How can a protein grip a surface crowded with negative charge? The site here, on a pentapeptide repeat-containing protein from Telmatospirillum, is mostly loop, with aspartates scattered among a few hydrophobic side chains. Carboxylates are costly to pull out of water, so a binder that covers them must offer something in return.

Target sequence: MFRLSGLASALEHMADFQTFSCAIVEDVVMPAKPLPDMSDATLIRCDLTAASMPEDLGNALFVDCRMSGLSFKGANIFNTRFIRCDLSGCRFVGCDLSAAQFEDCRLDDEAFQDSDIDTIEIIRSGATIAA

Starting nanobody: QVQLQESGGGLVQAGGSLRLSCAASGRTGSIQFDGWFRQAPGKEREFVAAISKITGSTNYADSVKGRFTISRDNAKNTVYLQMNSLKPEDTAVYYCAAGSEKSTGGEWDYWGQGTQVTVSS

The two are predicted to dock like this:
Amino acid sequence: MFRLSGLASALEHMADFQTFSCAIVEDVVMPAKPLPDMSDATLIRCDLTAASMPEDLGNALFVDCRMSGLSFKGANIFNTRFIRCDLSGCRFVGCDLSAAQFEDCRLDDEAFQDSDIDTIEIIRSGATIAA
Amino acid sequence: QVQLQESGGGLVQAGGSLRLSCAASGRTGSIQFDGWFRQAPGKEREFVAAISKITGSTNYADSVKGRFTISRDNAKNTVYLQMNSLKPEDTAVYYCAAGSEKSTGGEWDYWGQGTQVTVSS
């Protein structure tokens, strides 16, 4: 498990390994680039708004992240948790959202087009985040 | 795939209150909205209220604003319509509906069988 704090260590890890799988990534403003796979990753206080999301986010954890406007086409988001994230303007199109959780997140009604939402959990989330 | 069952209808005097419930069962897939419609004798079915499963945002017909409140209990997969200050013109069969798009035109994917609400003067 790698603990990556700040942009410099995140960029070095991406250059060396081409993955964030099983990593803890903190306090990074991600560049306008495609991000590597994030399966089993933990991202804390990261700003992903300029980046392009990978296809594999399974079992990931996002805490206090800025993720507005991102597109998730055909992504694996199985059992992934978003806690206190800004997901406004996000589109989850054709994604595997099985057992995904959204807690205290900002979301729009348009977020889940063409995705099965039968097993997602939405807790205190919406256009205005409730305390 | 989805089955909807209304309850809570009945006879009430004008000025009174009723609470309707709609329990949903089965797989919801991409169904994001719950709604209530009503149909009075000799009239077309009309929109009453809608709520989003995702954001909790609501929309109401002008004729019921301030008197009716739609709400949802996600744990019970049940939507409610609290009807206060009832008037004789609220007399109708009330239907719950579920859909992937919010619409006032009645084009929803699933419908309940209806529950009668009668408001006497």

Numbering runs sequentially along each chain, without an antibody scheme. All structures and outcomes here are computed, and experiments might tell a different story.

In the starting model, the binder's CDR1 lies along target D116, I117 and D118 and reaches D109, which CDR2 also meets. Each mutant is built on the best design so far and compared with it.

## Mutant 1: S52Y

Does S52Y, in CDR2, hurt binding?

Prediction: Yes, it hurts. The binder's S52 hydrogen-bonds to target D109, and with tyrosine there the model finds no reliable placement. Tyrosine also has a hydroxyl, but its ring probably holds that group too far out.

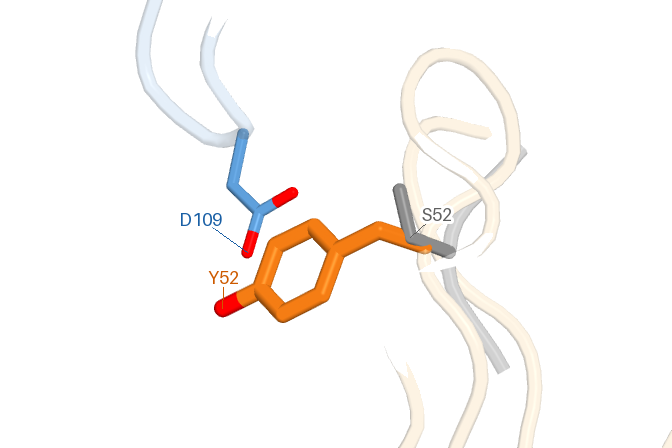
S52Y beside target D109, with the old side chain gray, the new one orange and target residues blue. Throughout, dashed lines are the polar contacts of just the one model drawn; only those that persist from model to model count as bonds in the text.

## Mutant 2: Q32Y, F33Y

Do Q32Y and F33Y, in CDR1, make a better or a worse binder?

Prediction: A better one, and both are kept. The binder's Q32 bonds to the backbone of target D109, whereas Y32 rests against target F112, Q113 and I117 and hydrogen-bonds to the S115 backbone. Y33 covers D109 as F33 does. Binder G29 gains a backbone bond to target D118, while R27 loses its salt bridge there and I54 leaves target L107. The broader contact may explain the gain, though neither mutation is isolated.

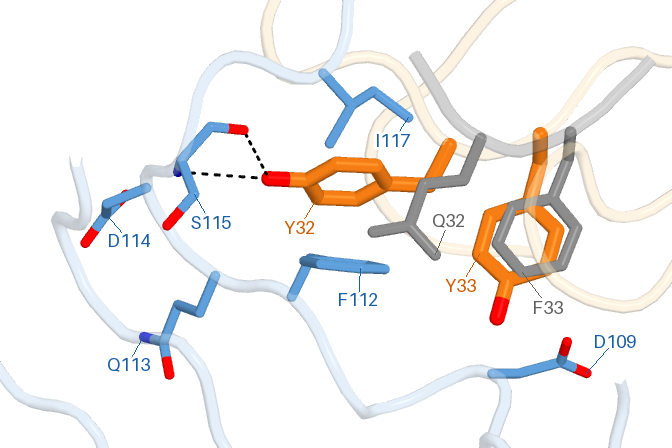
Q32Y and F33Y with target D109, F112, Q113, S115 and I117.

## Mutant 3: Y32A, Y33L

Does combining Y32A with Y33L strengthen, weaken or preserve binding?

Prediction: It weakens it greatly, and the binder's position becomes uncertain. Both rings and their hydroxyls go, probably removing support from the target's F112 patch and D109 at once.

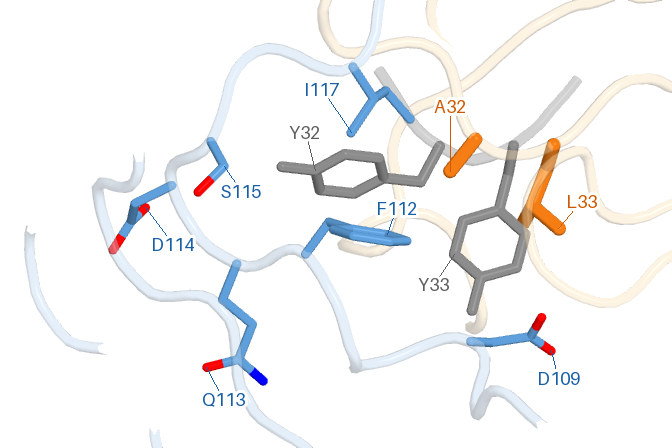
Y32A and Y33L with target D109, F112, Q113 and I117.

## Mutant 4: G29S, S57A

Does the mutant with G29S in CDR1 and S57A in CDR2 gain or lose affinity?

Prediction: It loses a great deal, with no dependable complex. The binder's G29 bonds through its backbone to target I117 and D118, and a side chain may disturb that close approach. Alanine at 57 cannot make serine's hydrogen bond to target D109. Either could be responsible.

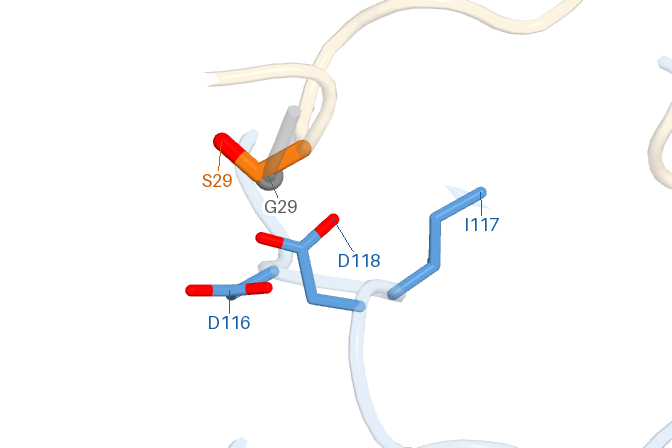
G29S near target D116, I117 and D118.

## Mutant 5: S30G, I31V, Y32F

What do S30G, I31V and Y32F in CDR1 mean for binding?

Prediction: Much reduced binding, without a settled arrangement. The binder's S30 only grazes target D114 to D116, and I31 grazes I117. Phenylalanine at 32 lacks the hydroxyl available to bond with the target backbone, and glycine may loosen the loop, but these effects cannot be separated.

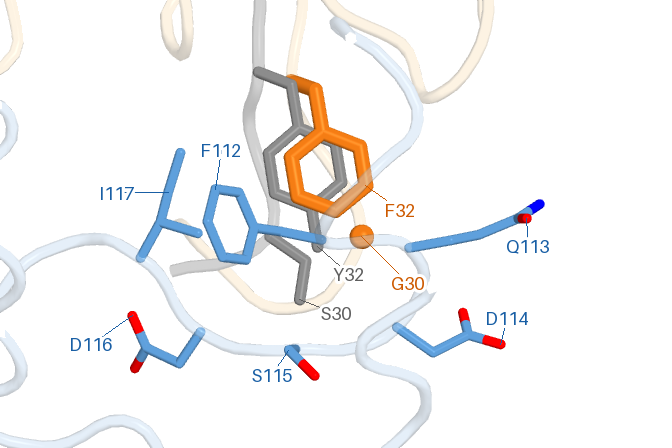
Y32F and S30G along target F112 to I117.

## Mutant 6: Y33F, T55V, S57E

How would Y33F, T55V and S57E change the interaction?

Prediction: They would weaken it sharply, leaving no trustworthy structure. All the original residues touch target D109, with the binder's T55 and S57 hydrogen-bonding to it. Losing those donors while bringing in another carboxylate is a plausible cause.

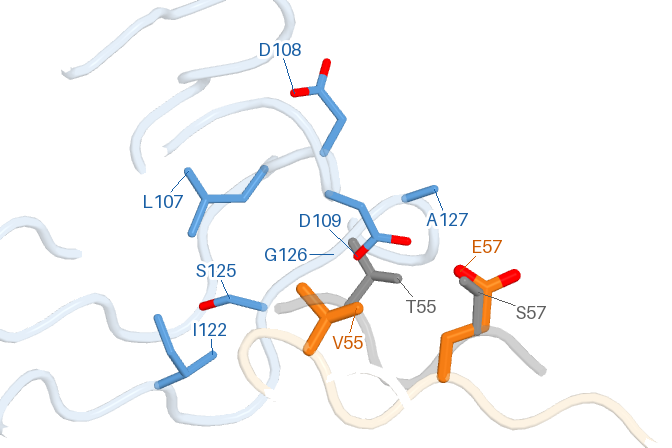
T55V and S57E near target D108, D109 and G126.

## Mutant 7: I54V

Does I54V, in CDR2, hurt binding?

Prediction: No, it helps, and it is carried forward. The binder's I54 touches target D109 and F112, while V54 sits against L107, F112 and I122. Being one carbon smaller, valine may settle more easily into this hydrophobic cluster. Next door, binder K53 gains contact with target I117 and a salt bridge to D118.

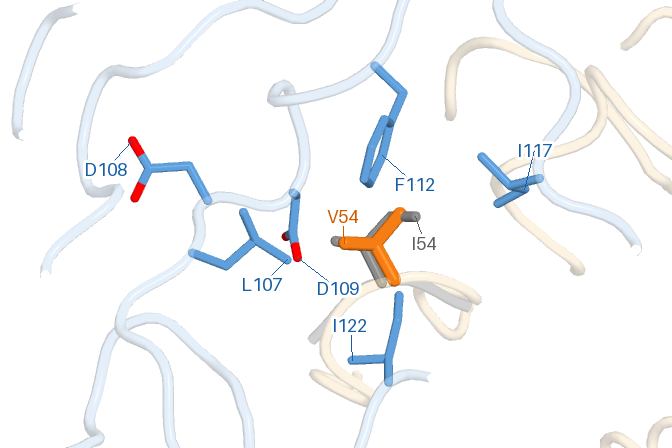
I54V among target L107, D109, F112 and I122.

## Mutant 8: Y32K

Does Y32K give a better or a worse binder?

Prediction: A far worse one, which the model cannot place securely. Positive charge might seem to suit an acidic target, but the binder's Y32 lies on target F112, Q113 and I117. A flexible, charged chain is probably a poor substitute for a ring there.

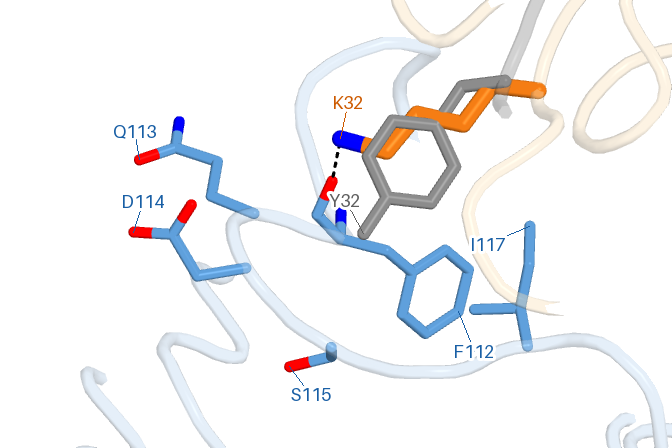
Y32K with target F112, Q113, S115 and I117.

## Mutant 9: T28Y, T55Y

Do T28Y in CDR1 and T55Y in CDR2 strengthen, weaken or preserve binding?

Prediction: They weaken it severely, and no clear binding mode emerges. The binder's T28 hydrogen-bonds to target D118, while T55 bonds to D109 and nestles against G126. Tyrosine may be too long for either role, or both.

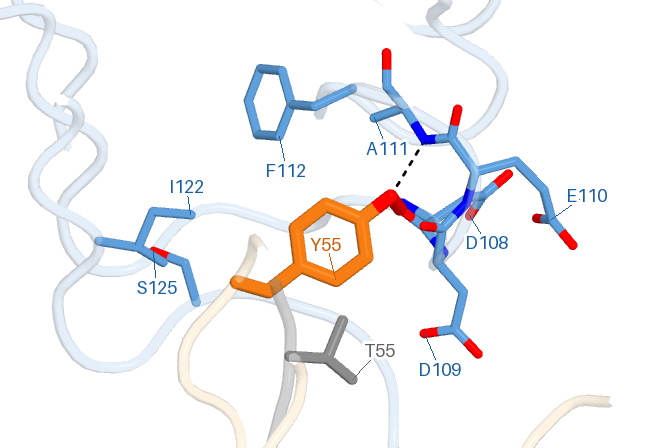
T55Y near target D108, D109 and E110.

## Mutant 10: Y32N

Does the Y32N mutant gain or lose affinity?

Prediction: It loses heavily, and its placement is unreliable. Asparagine can hydrogen-bond, but it is probably too short and polar to span the target's F112 patch and reach the S115 backbone as tyrosine does.

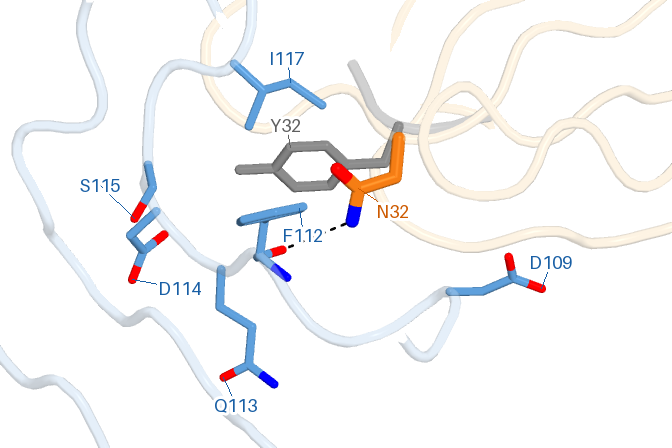
Y32N with target F112, Q113, S115 and I117.

## Mutant 11: S30R, Y32Q, Y33F

What follows for binding from S30R, Y32Q and Y33F?

Prediction: Greatly reduced binding, with no convincing complex. Binder positions 32 and 33 revert to their starting residues, giving up the tyrosine against target F112. Arginine at 30, near target D114 and D116, does not make up for this, and its own effect is unknown.

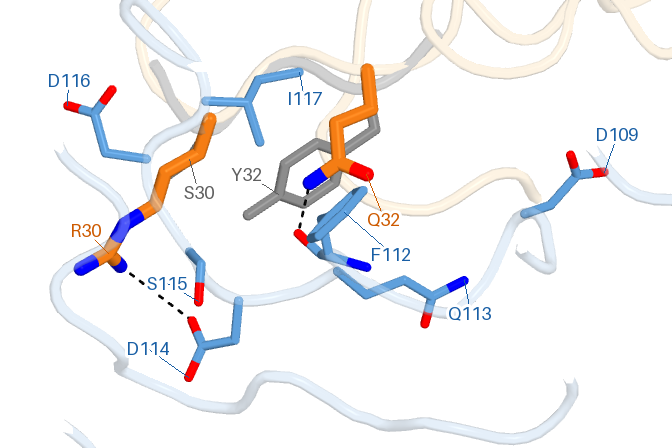
Y32Q and S30R along target F112 to I117.

## Mutant 12: S30L

How would S30L change the interaction?

Prediction: It would strengthen it, so L30 stays. Where the binder's serine only brushes the target loop, leucine leans on D114 and S115. Binder Y32 also gains a hydrogen bond to the target's D114 backbone. The larger side chain seems to fill spare room and steady the loop.

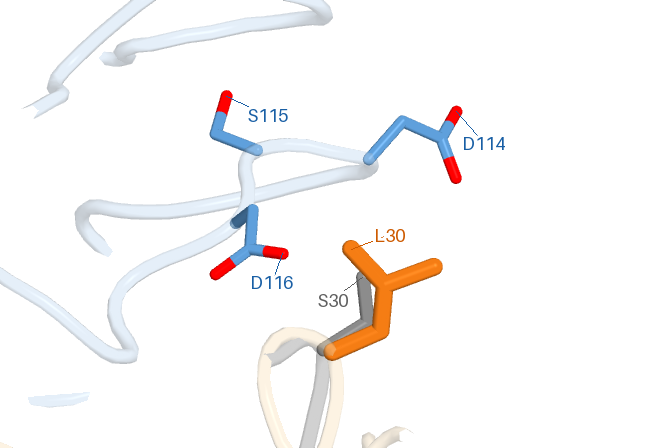
S30L beside target D114, S115 and D116.

## Mutant 13: Y33N, S52K, S57D

Do Y33N, S52K and S57D hurt binding?

Prediction: Yes, badly, and the model settles on no firm arrangement. Target D109 loses the binder's covering ring and the serine hydroxyls together. Lysine offers an opposite charge, but the new aspartate may repel D109 or compete for that lysine.

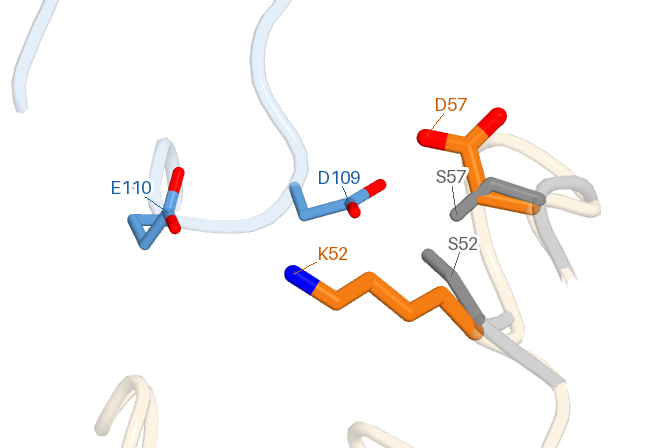
S57D and S52K near target D109 and E110, with the mutant laid onto the earlier design's pose.

## Mutant 14: Y33E

Does Y33E make this a better or a worse binder?

Prediction: A worse one. The binder's Y33 lies against target D109, whereas E33 keeps no lasting contact, as might be expected between like charges. Binder V54 also shifts from target I122 toward D109.

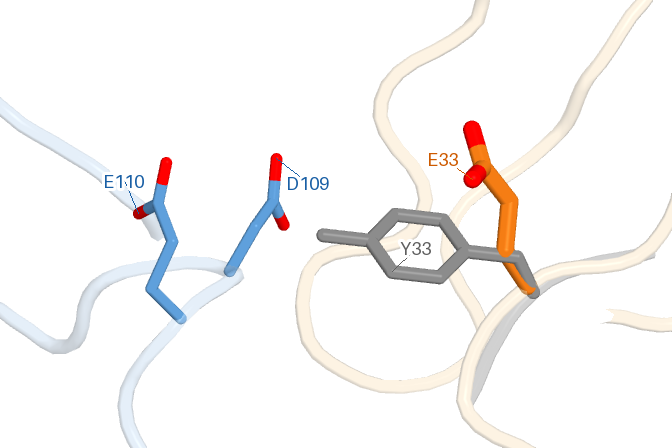
Y33E near target D109 and E110.

## Mutant 15: G29S

Does G29S on its own strengthen, weaken or preserve binding?

Prediction: It weakens it greatly. The binder's S29 keeps the backbone bond to target I117 and touches D116 and D118, but the hydrogen bonds from positions 28 and 29 to D118 disappear. Binder S52 and K102 gain contacts with target D109, the latter a salt bridge, without making up the loss. Even a small side chain appears to disrupt the fit around D118.

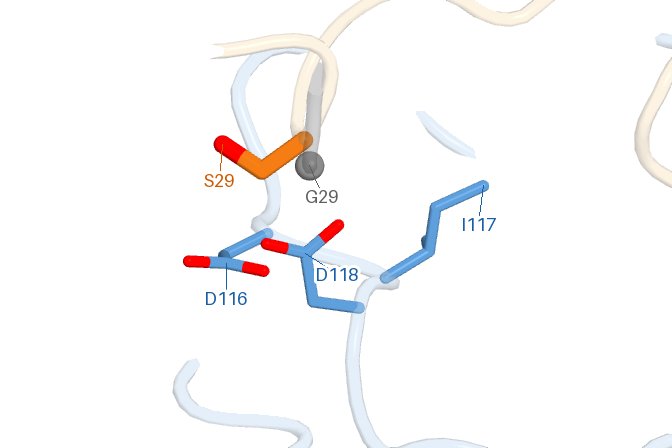
G29S against target D116, I117 and D118.

## Mutant 16: S52R

Does the S52R mutant gain or lose affinity?

Prediction: It loses much of it. The binder's R52 presses against target D109 without forming a salt bridge, serine's hydrogen bond is gone, and binder Y33 loses touch with D109. As with tyrosine here, the side chain is probably too large.

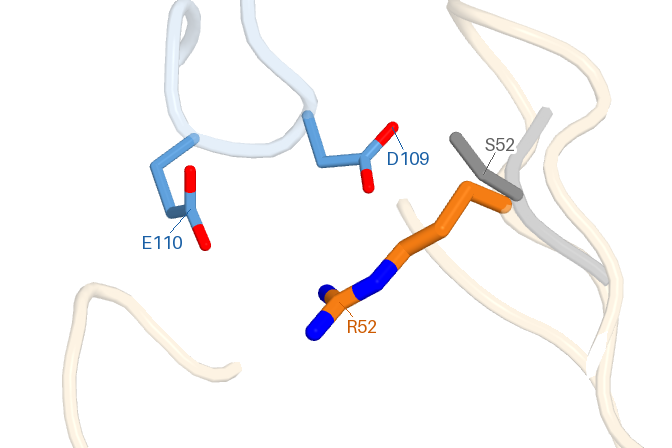
S52R beside target D109 and E110.

## Mutant 17: L30Y, I31T, D34M

What is the consequence of L30Y, I31T and D34M for binding?

Prediction: Enhanced binding, and all three are kept. The binder's Y30 extends leucine's contact with target D114 and S115 to D116. Binder V54 adds contact with target D109, while K53 leaves I117. Neither T31 nor M34 touches the target consistently, although D34M removes a negative charge from the binder of an acidic site. The credit cannot be divided.

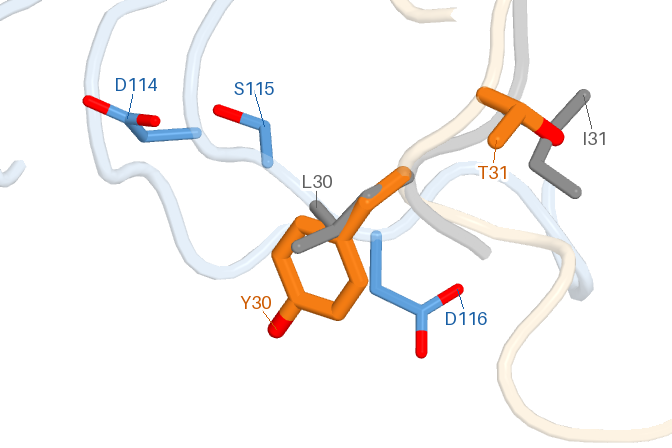
L30Y and I31T near target D114, S115 and D116.

## Mutant 18: G29M

How would G29M change the interaction?

Prediction: It would weaken it greatly. The binder's M29 touches target D116 and D118 but forfeits glycine's backbone bonds to I117 and D118. Binder T28, Y32 and V54 lose contacts with target D118, Q113 and L107 respectively. The added bulk probably pushes the loop out of position.

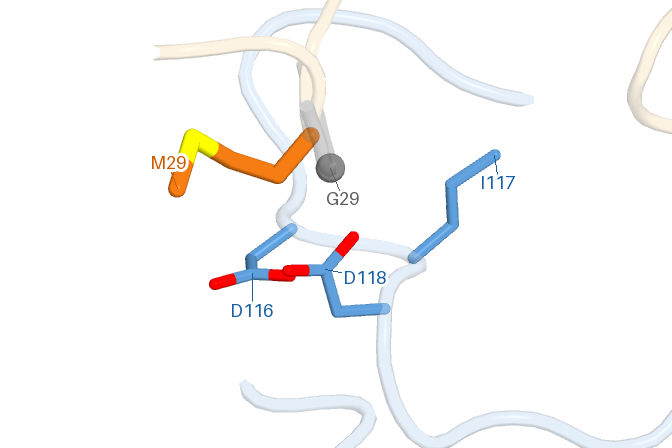
G29M against target D116, I117 and D118.

## What this target asks of a binder

The best design overall is mutant 17, carrying S30Y, I31T, Q32Y, F33Y, D34M and I54V. It is predicted to bind far better than the start, with a confidently modelled interface.

Final sequence: QVQLQESGGGLVQAGGSLRLSCAASGRTGYTYYMGWFRQAPGKEREFVAAISKVTGSTNYADSVKGRFTISRDNAKNTVYLQMNSLKPEDTAVYYCAAGSEKSTGGEWDYWGQGTQVTVSS

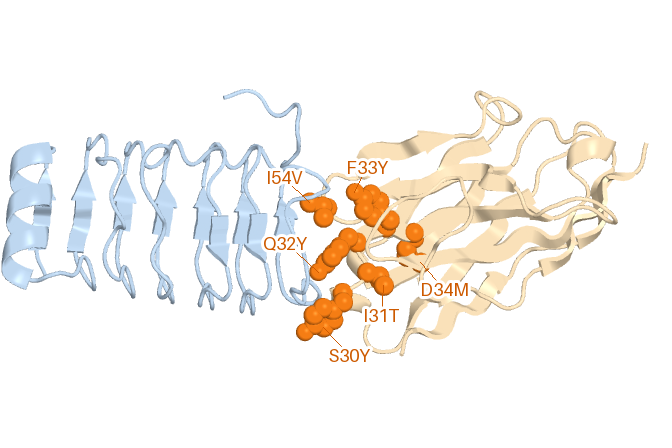
The final complex, with the target pale blue, the binder pale orange and side chains that differ from the start as orange spheres.

In CDR1, the predictions favor glycine at 29, whose backbone bonds to target I117 and D118, with T28 also bonding to D118. They favor a large, uncharged side chain at 30, along target D114 to D116, and tyrosine at 32, where it covers F112, Q113 and I117 and bonds to the target backbone.

Around target D109, they favor a ring at binder position 33 and small hydroxyl side chains at 52, 55 and 57, although only position 52 of these three is tested alone. Position 54 does best with compact, hydrophobic valine against target L107 and F112.

The predictions argue against side chains at 29, bulk at 52, lysine or asparagine at 32, and acidic residues facing D109. Positive charge is no shortcut in these models, where the target's aspartates seem best served by short, well-placed hydrogen bonds and close packing.